Interviewer: The target is the tail assembly chaperone from Boydwoodruffvirinae.

Target sequence: MAMSDQEEVRFYYRLVRELPEKERAYKEMLKNIRGLKGAEKDKASRKALPYGMEIGGMKETIKALKKKHKL

Starting nanobody, numbered sequentially along the chain: EVQLVESGGGLVQAGGSLRLFCAASGFTSSIKDIAWLRQAPGKRREWVATITSEDYTNYADSVKDRFTISRDNAKNTVSLQMNSLKPEDTAIYFCARGYYLISSSDEGYYQYWGQGTQVTVSS

Folding the sequences together gives this model.
């Protein structure tokens, strides 16, 4: 079972719509981390890592789908 | 076209272990980000674990420390080692490919799906 071209285009628009909110949340995480020290900072940094990776992946996927479907 | 095929499901007693495999078929392309999701009877699909192309792993809280996701690039497979199994782990297990690190039960984030393999954990 694979995503159709129409499903990919819908996914593209979903990512474009969701990205700004995820970026705002990530920036807030980073701001809060600056105010932490020791084990609390380490824990918060580990929590933020996958969030940053997801945002990077969203951006690359948006770029790729835009090119593939000429959006 | 990439096809995903799960295997390794079966019946196991509570406390037991089982190892699932997800294999890609078709032309060889790197298995990118693979997730395992599961669907218990009458419930929605639930995200279980994800492994990225760089071998970063993430787990749902309900399976953390009991399940281990891993990749074998030589065999182009991803596996899910399930230890300390409980009756609530009973479900059809699916592997799915994402475009990026996806740790979500929302099926709309996944590009490709396998057909699933049944895991039944008896008390």
């Amino acid at each position: 079972m694979a995503m159709s071209d129409q499903e990919e285009v819908r996914f593209y628009y979903r990512l474009v719509r969701e990205l700004p909110e995820k970026e705002r949340a990530y920036k807030e995480m980073l701001k809060n981390i600056r105010g932490l020290k020791g084990a609390e900072k380490d824990k918060a940094s580990r929590k933020a890592l996958p969030y940053g990776m997801e945002i990077g992946g969203m951006k690359e996927t948006i770029k790729a789908l835009k090119k593939k479907h000429k959006l | 076209e990439v096809q995903l095929v799960e295997s390794g499901g079966g019946l196991v007693q509570a406390g037991g272990s089982l190892r699932l495999f997800c294999a890609a078929s078709g032309f060889t392309s790197s298995i990118k980000d693979i997730a395992w999701l599961r669907q218990a009877p009458g419930k929605r699909r639930e995200w279980v674990a994800t492994i990225t192309s760089e071998d970063y792993t993430n787990y749902a809280d309900s399976v953390k420390d009991r399940f281990t996701i891993s990749r074998d690039n030589a065999k182009n497979t991803v596996s899910l080692q399930m230890n300390s199994l409980k009756p609530e782990d009973t479900a059809i297990y699916f592997c799915a490919r994402g475009y990026y690190l996806i740790s979500s039960s929302d099926e709309g984030y996944y590009q490709y799906w396998g057909q699933g393999t049944q895991v039944t954990v008896s008390s």

Designer: All structures here, and the effect of every substitution, are computed predictions rather than measurements.

Interviewer: The first trial is Y100F, in the binder's CDR3 loop. What does the tyrosine touch?

Designer: It rests against target Phe11, Leu15, Glu54, Gly57 and Met58. The variant ranks about the same, so the starting design remains the current lead. Phenylalanine keeps those contacts, suggesting that the hydroxyl adds little.

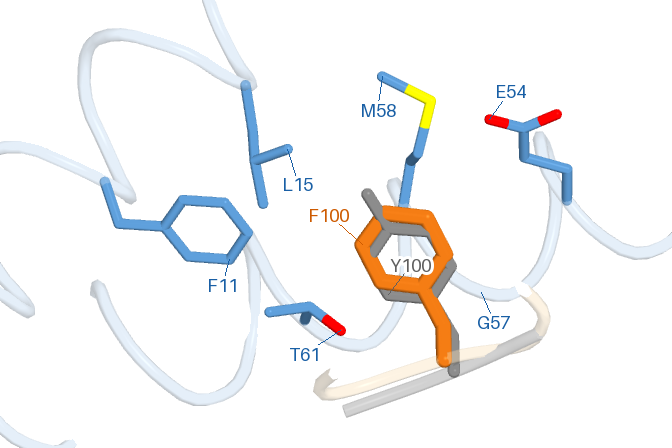
Y100F near target Phe11, Leu15, Glu54 and Met58, with the old side chain gray, the new one orange and target residues blue. The close-ups each come from a single predicted structure, whose polar contacts are dashed; only those that persist from model to model count as bonds in the text.

Interviewer: What about Y56K, in CDR2?

Designer: Binder Tyr56 lies against target Pro50 and Met53. Lysine is predicted to weaken binding, and the variant cannot be placed reliably. A flexible, charged chain probably covers this nonpolar patch less well than a ring.

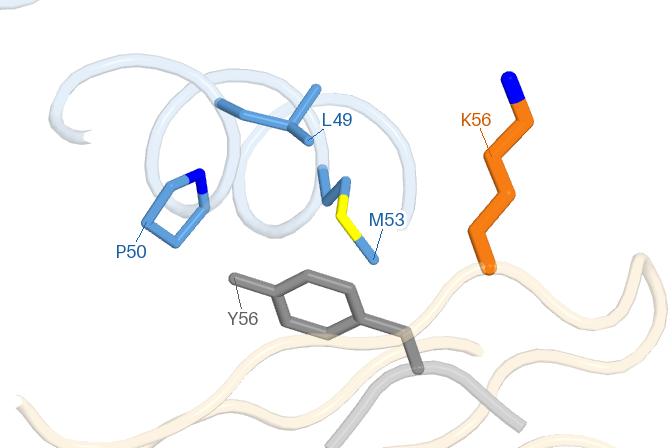
Y56K beside target Leu49, Pro50 and Met53.

Interviewer: D106R reverses a charge in CDR3. What happens?

Designer: Binder Asp106 forms a salt bridge with target Arg14. The substitution ranks lower, with no dependable pose. It likely turns an attraction into repulsion between positive charges.

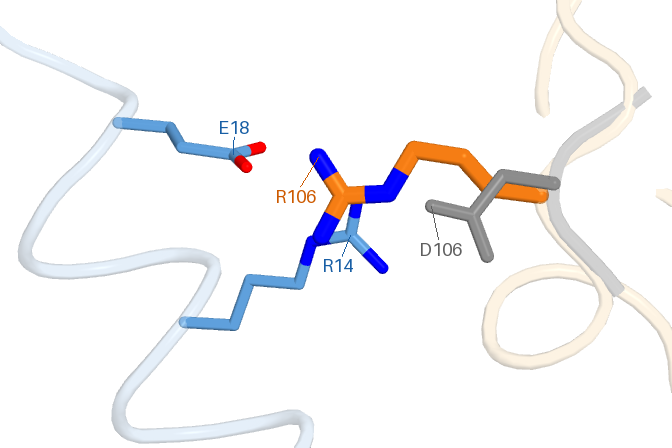
D106R overlaid on the earlier pose, with target Arg14 and Glu18.

Interviewer: And E54G, at the binder's own Glu54?

Designer: That CDR2 residue has no consistent contact with the target. Glycine brings a predicted gain and joins the current lead. It makes no steady contact either, so the contacts don't explain the result.

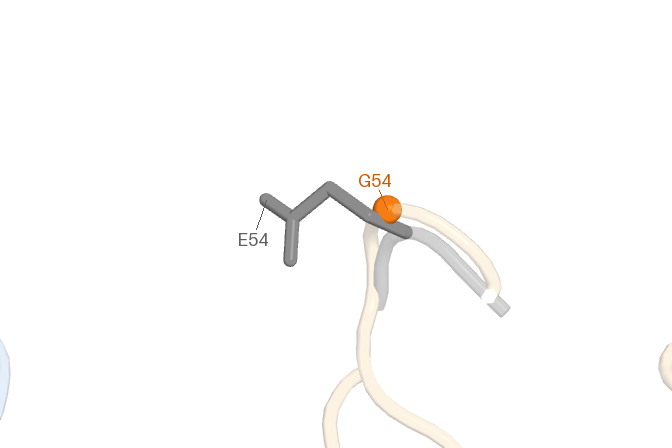
E54G, with no target residue close enough to draw.

Interviewer: What does adding a methyl group with G108A do?

Designer: Gly108, in CDR3, just grazes target Met3, Phe11 and Arg14. Alanine gives a large predicted loss and leaves the pose uncertain. There may be little room here, or the loop may need glycine's backbone freedom.

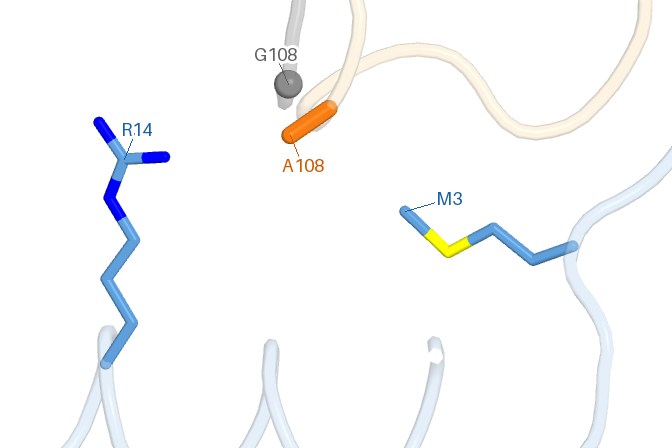
G108A near target Met3 and Arg14.

Interviewer: How does L101F fare?

Designer: Leu101, also in CDR3, sits against target Pro50. The ranking is essentially unchanged, so leucine stays. Phenylalanine reaches both Pro50 and Met53, but the backbone hydrogen bond from binder Trp113 to target Met1 disappears. These changes may offset each other.

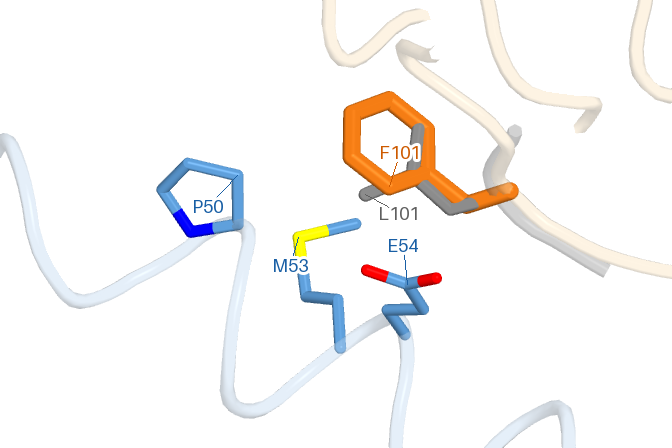
L101F beside target Pro50, Met53 and Glu54.

Interviewer: What about Q111G, further along CDR3?

Designer: Binder Gln111 shares a backbone hydrogen bond with target Met3. Glycine is strongly disfavored by the calculation, and no reliable pose emerges. It could make the same bond in principle, but its flexibility may unsettle this stretch.

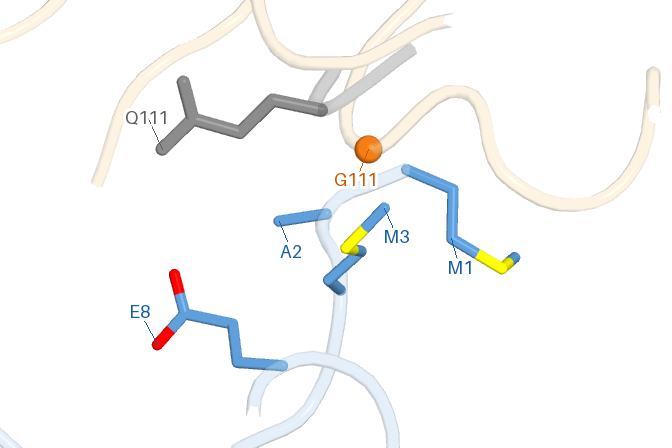
Q111G overlaid on the earlier pose, with target Met1, Ala2, Met3 and Glu8.

Interviewer: Back in CDR2, what comes of T52N?

Designer: Binder Thr52 only brushes target Met53. Asparagine ranks higher and is carried forward alongside E54G. Its contact with Met53 is just as light, which leaves the gain unexplained.

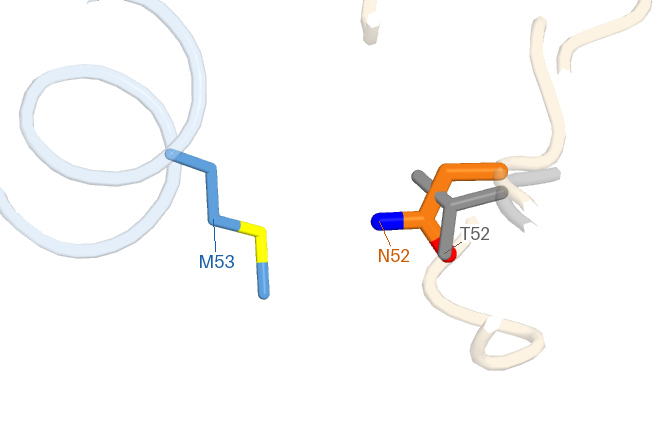
T52N next to target Met53.

Interviewer: How does G108A behave with T52N in place?

Designer: The glycine still skims target Met3, Phe11 and Arg14. The variant ranks far lower. Alanine keeps those light contacts, but backbone hydrogen bonds are lost from binder Gln111 to target Met3 and from binder Trp113 to target Met1. The methyl may shift the loop away from the target's N-terminus.

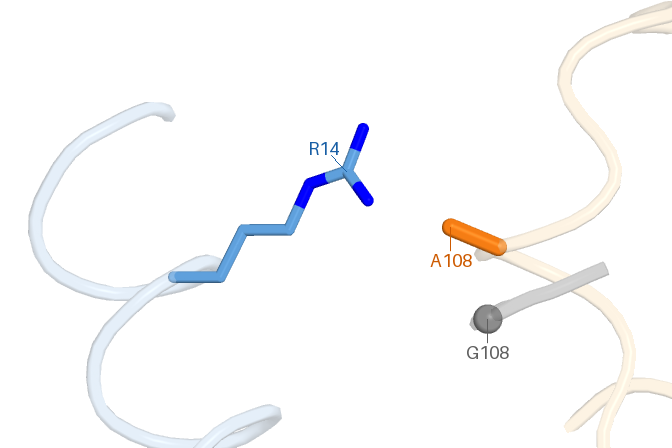
G108A next to target Arg14.

Interviewer: Y99A replaces a CDR3 ring with a methyl. What surrounds that ring?

Designer: Binder Tyr99 nestles among target Met3, Glu8, Phe11 and Thr61, and hydrogen-bonds to Glu8. Alanine is predicted to weaken binding greatly, with no trustworthy placement. It presumably leaves a gap where the ring bridged the target's N-terminus and helices.

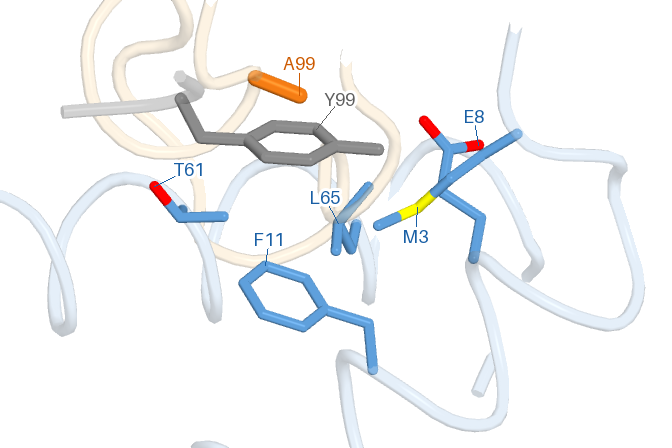
Y99A overlaid on the earlier pose, with target Met3, Glu8, Phe11 and Thr61.

Interviewer: And Y99T, which offers a hydroxyl on a shorter chain?

Designer: It replaces the same ring and its bond to target Glu8. This is also a large predicted loss, and the pose is again unresolved. Threonine is probably too short to fill the space or reach the glutamate.

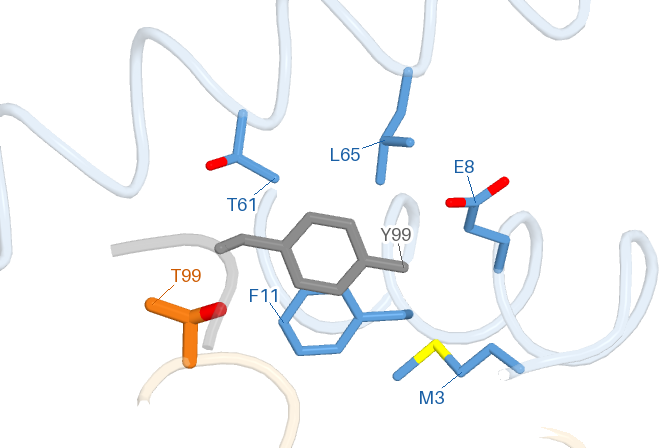
Y99T overlaid on the earlier pose, with target Met3, Glu8, Phe11 and Thr61.

Interviewer: What does N58L do in CDR2?

Designer: Binder Asn58 makes no lasting target contact. Leucine is predicted to strengthen binding, so the current lead now carries E54G, T52N and N58L. The new side chain settles against target Pro50, plausibly extending the binder's cover of that nonpolar patch.

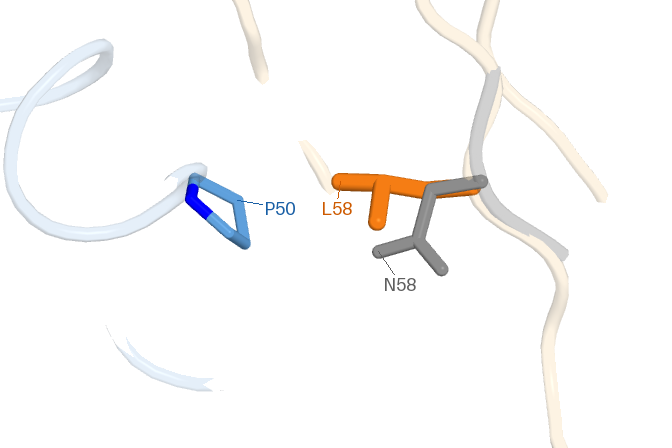
N58L beside target Pro50.

Interviewer: How does L101F compare with this current lead?

Designer: Binder Leu101 now touches both Pro50 and Met53 on the target. Here phenylalanine ranks lower. It keeps only Met53, so the bulkier ring may fit less well with binder Leu58 also at Pro50. A substitution that is neutral in one background can be costly in another.

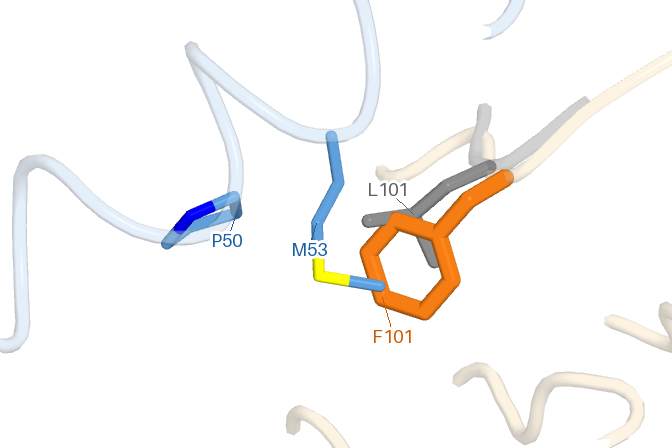
L101F near target Pro50 and Met53.

Interviewer: And G108A, now that N58L is present?

Designer: Binder Gly108 remains in faint contact with target Met3, Phe11 and Arg14. Alanine is disfavored, though less severely than before. Its contacts are unchanged and don't account for the loss, but a backbone preference for glycine would fit all three results.

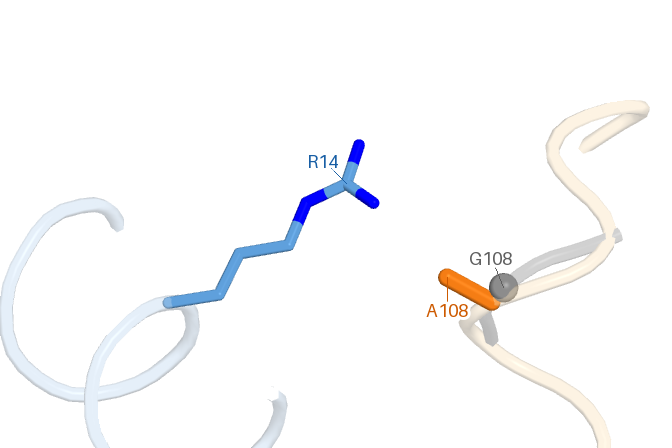
G108A shown with target Arg14.

Interviewer: What happens with Y100T?

Designer: In the current lead, Tyr100 lies across target Leu15, Glu54, Gly57 and Met58. Threonine ranks far lower and yields no convincing pose. Since phenylalanine was tolerated earlier, the broad ring seems to be what matters, perhaps because target Gly57 leaves a hollow on the helix for it to fill.

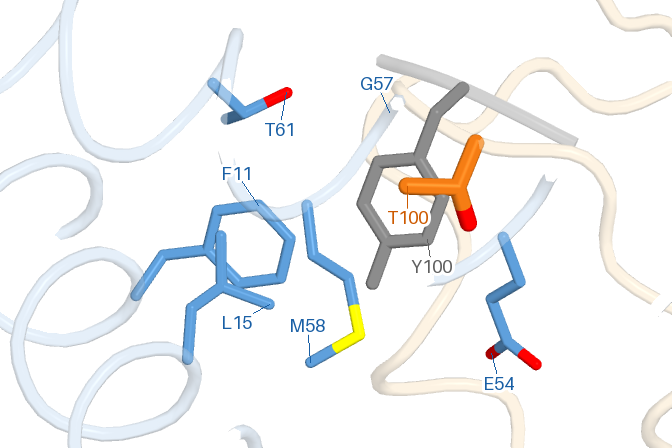
Y100T among target Leu15, Glu54, Gly57 and Met58.

Interviewer: Y56E puts a negative charge in CDR2. What is the result?

Designer: Binder Tyr56 now covers target Leu49, Pro50 and Met53. The calculation strongly disfavors glutamate. Only the Met53 contact survives, and with lysine also ranking lower, this patch appears to prefer a ring to either charge.

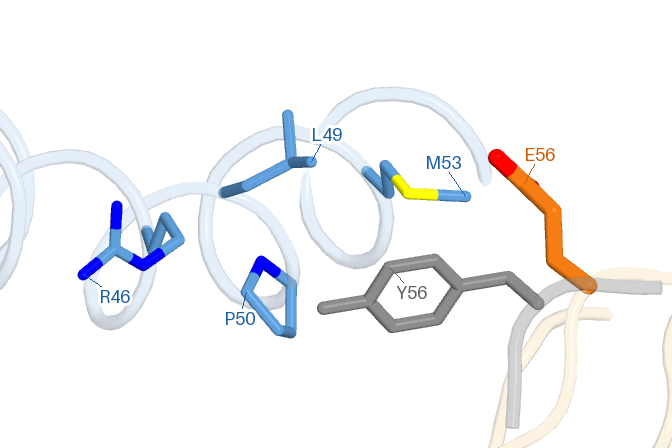
Y56E near target Arg46, Leu49, Pro50 and Met53.

Interviewer: How about L101R?

Designer: The binder's leucine leans on target Pro50 and Met53. Arginine produces a large predicted loss, and its placement is uncertain. Although target Glu54 is nearby, putting a long, charged group against this nonpolar surface probably costs more than any attraction repays.

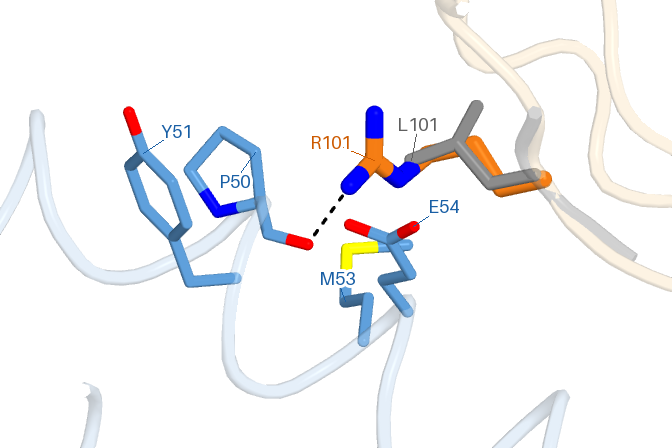
L101R beside target Pro50, Tyr51, Met53 and Glu54.

Interviewer: What does Q111Y change?

Designer: Binder Gln111 holds target Met3 through its backbone hydrogen bond. Tyrosine is predicted to weaken binding. It preserves that bond and even adds packing against Met3, so the contacts offer no explanation. An extra contact does not guarantee a higher rank.

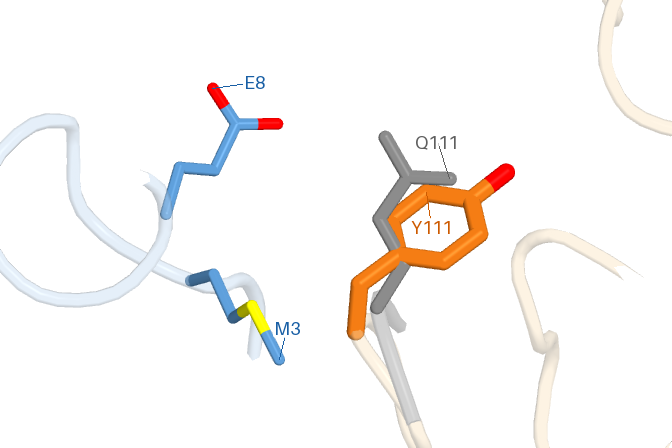
Q111Y near target Met3 and Glu8.

Interviewer: And Y56S, with a small, uncharged side chain?

Designer: It replaces the ring spanning target Leu49, Pro50 and Met53. The variant ranks far lower. Serine touches only Met53, and binder Leu101 loses its contact with Pro50. Charge alone therefore seems not to explain the losses at this position: the ring may both cover the patch and steady neighboring binder residues.

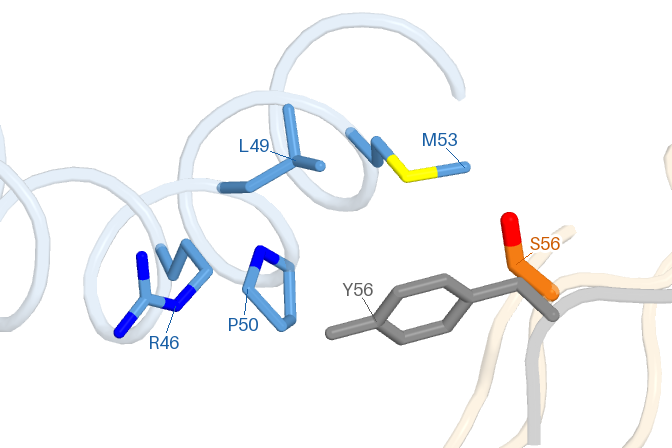
Y56S beside target Arg46, Leu49, Pro50 and Met53.

Interviewer: Which design ranks highest overall?

Designer: The one combining T52N, E54G and N58L, all in CDR2. It ranks far above the start, and its predicted interface is moderately confident.

Final sequence: EVQLVESGGGLVQAGGSLRLFCAASGFTSSIKDIAWLRQAPGKRREWVATINSGDYTLYADSVKDRFTISRDNAKNTVSLQMNSLKPEDTAIYFCARGYYLISSSDEGYYQYWGQGTQVTVSS

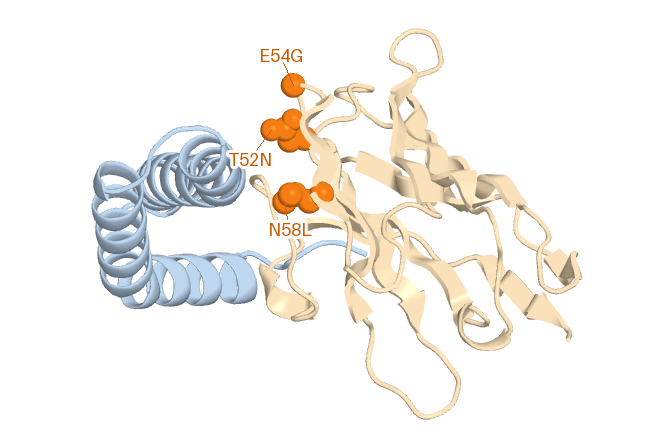
The final complex, with the target pale blue, the binder pale orange and the side chains that differ from the start as orange spheres.

Interviewer: So what does this target want from a binder?

Designer: The predictions favor aromatic and aliphatic side chains against its helices. In CDR3, that means Tyr99 against target Met3, Phe11 and Thr61 with a hydrogen bond to Glu8, and a ring at binder position 100, where tyrosine and phenylalanine rank alike. The target patch of Leu49, Pro50 and Met53 is best covered by binder Tyr56, Leu58 and Leu101.

Among polar contacts, they favor acidic binder Asp106 opposite target Arg14. The top design also keeps backbone bonds from binder Gln111 and framework Trp113 to the target's N-terminus. Binder Tyr109 meets target Phe11, Arg14 and Glu18, and binder Tyr112 meets target Ala2, though neither tyrosine is tested by substitution. Asn52 and Gly54 are favored in the binder for reasons the contacts don't reveal.

The binder changes to avoid, by these predictions, are small side chains at 56, 99 or 100, charges at 56, arginine at 101 or 106, phenylalanine at 101 in the top design, glycine or tyrosine at 111, and even the added methyl of alanine at Gly108.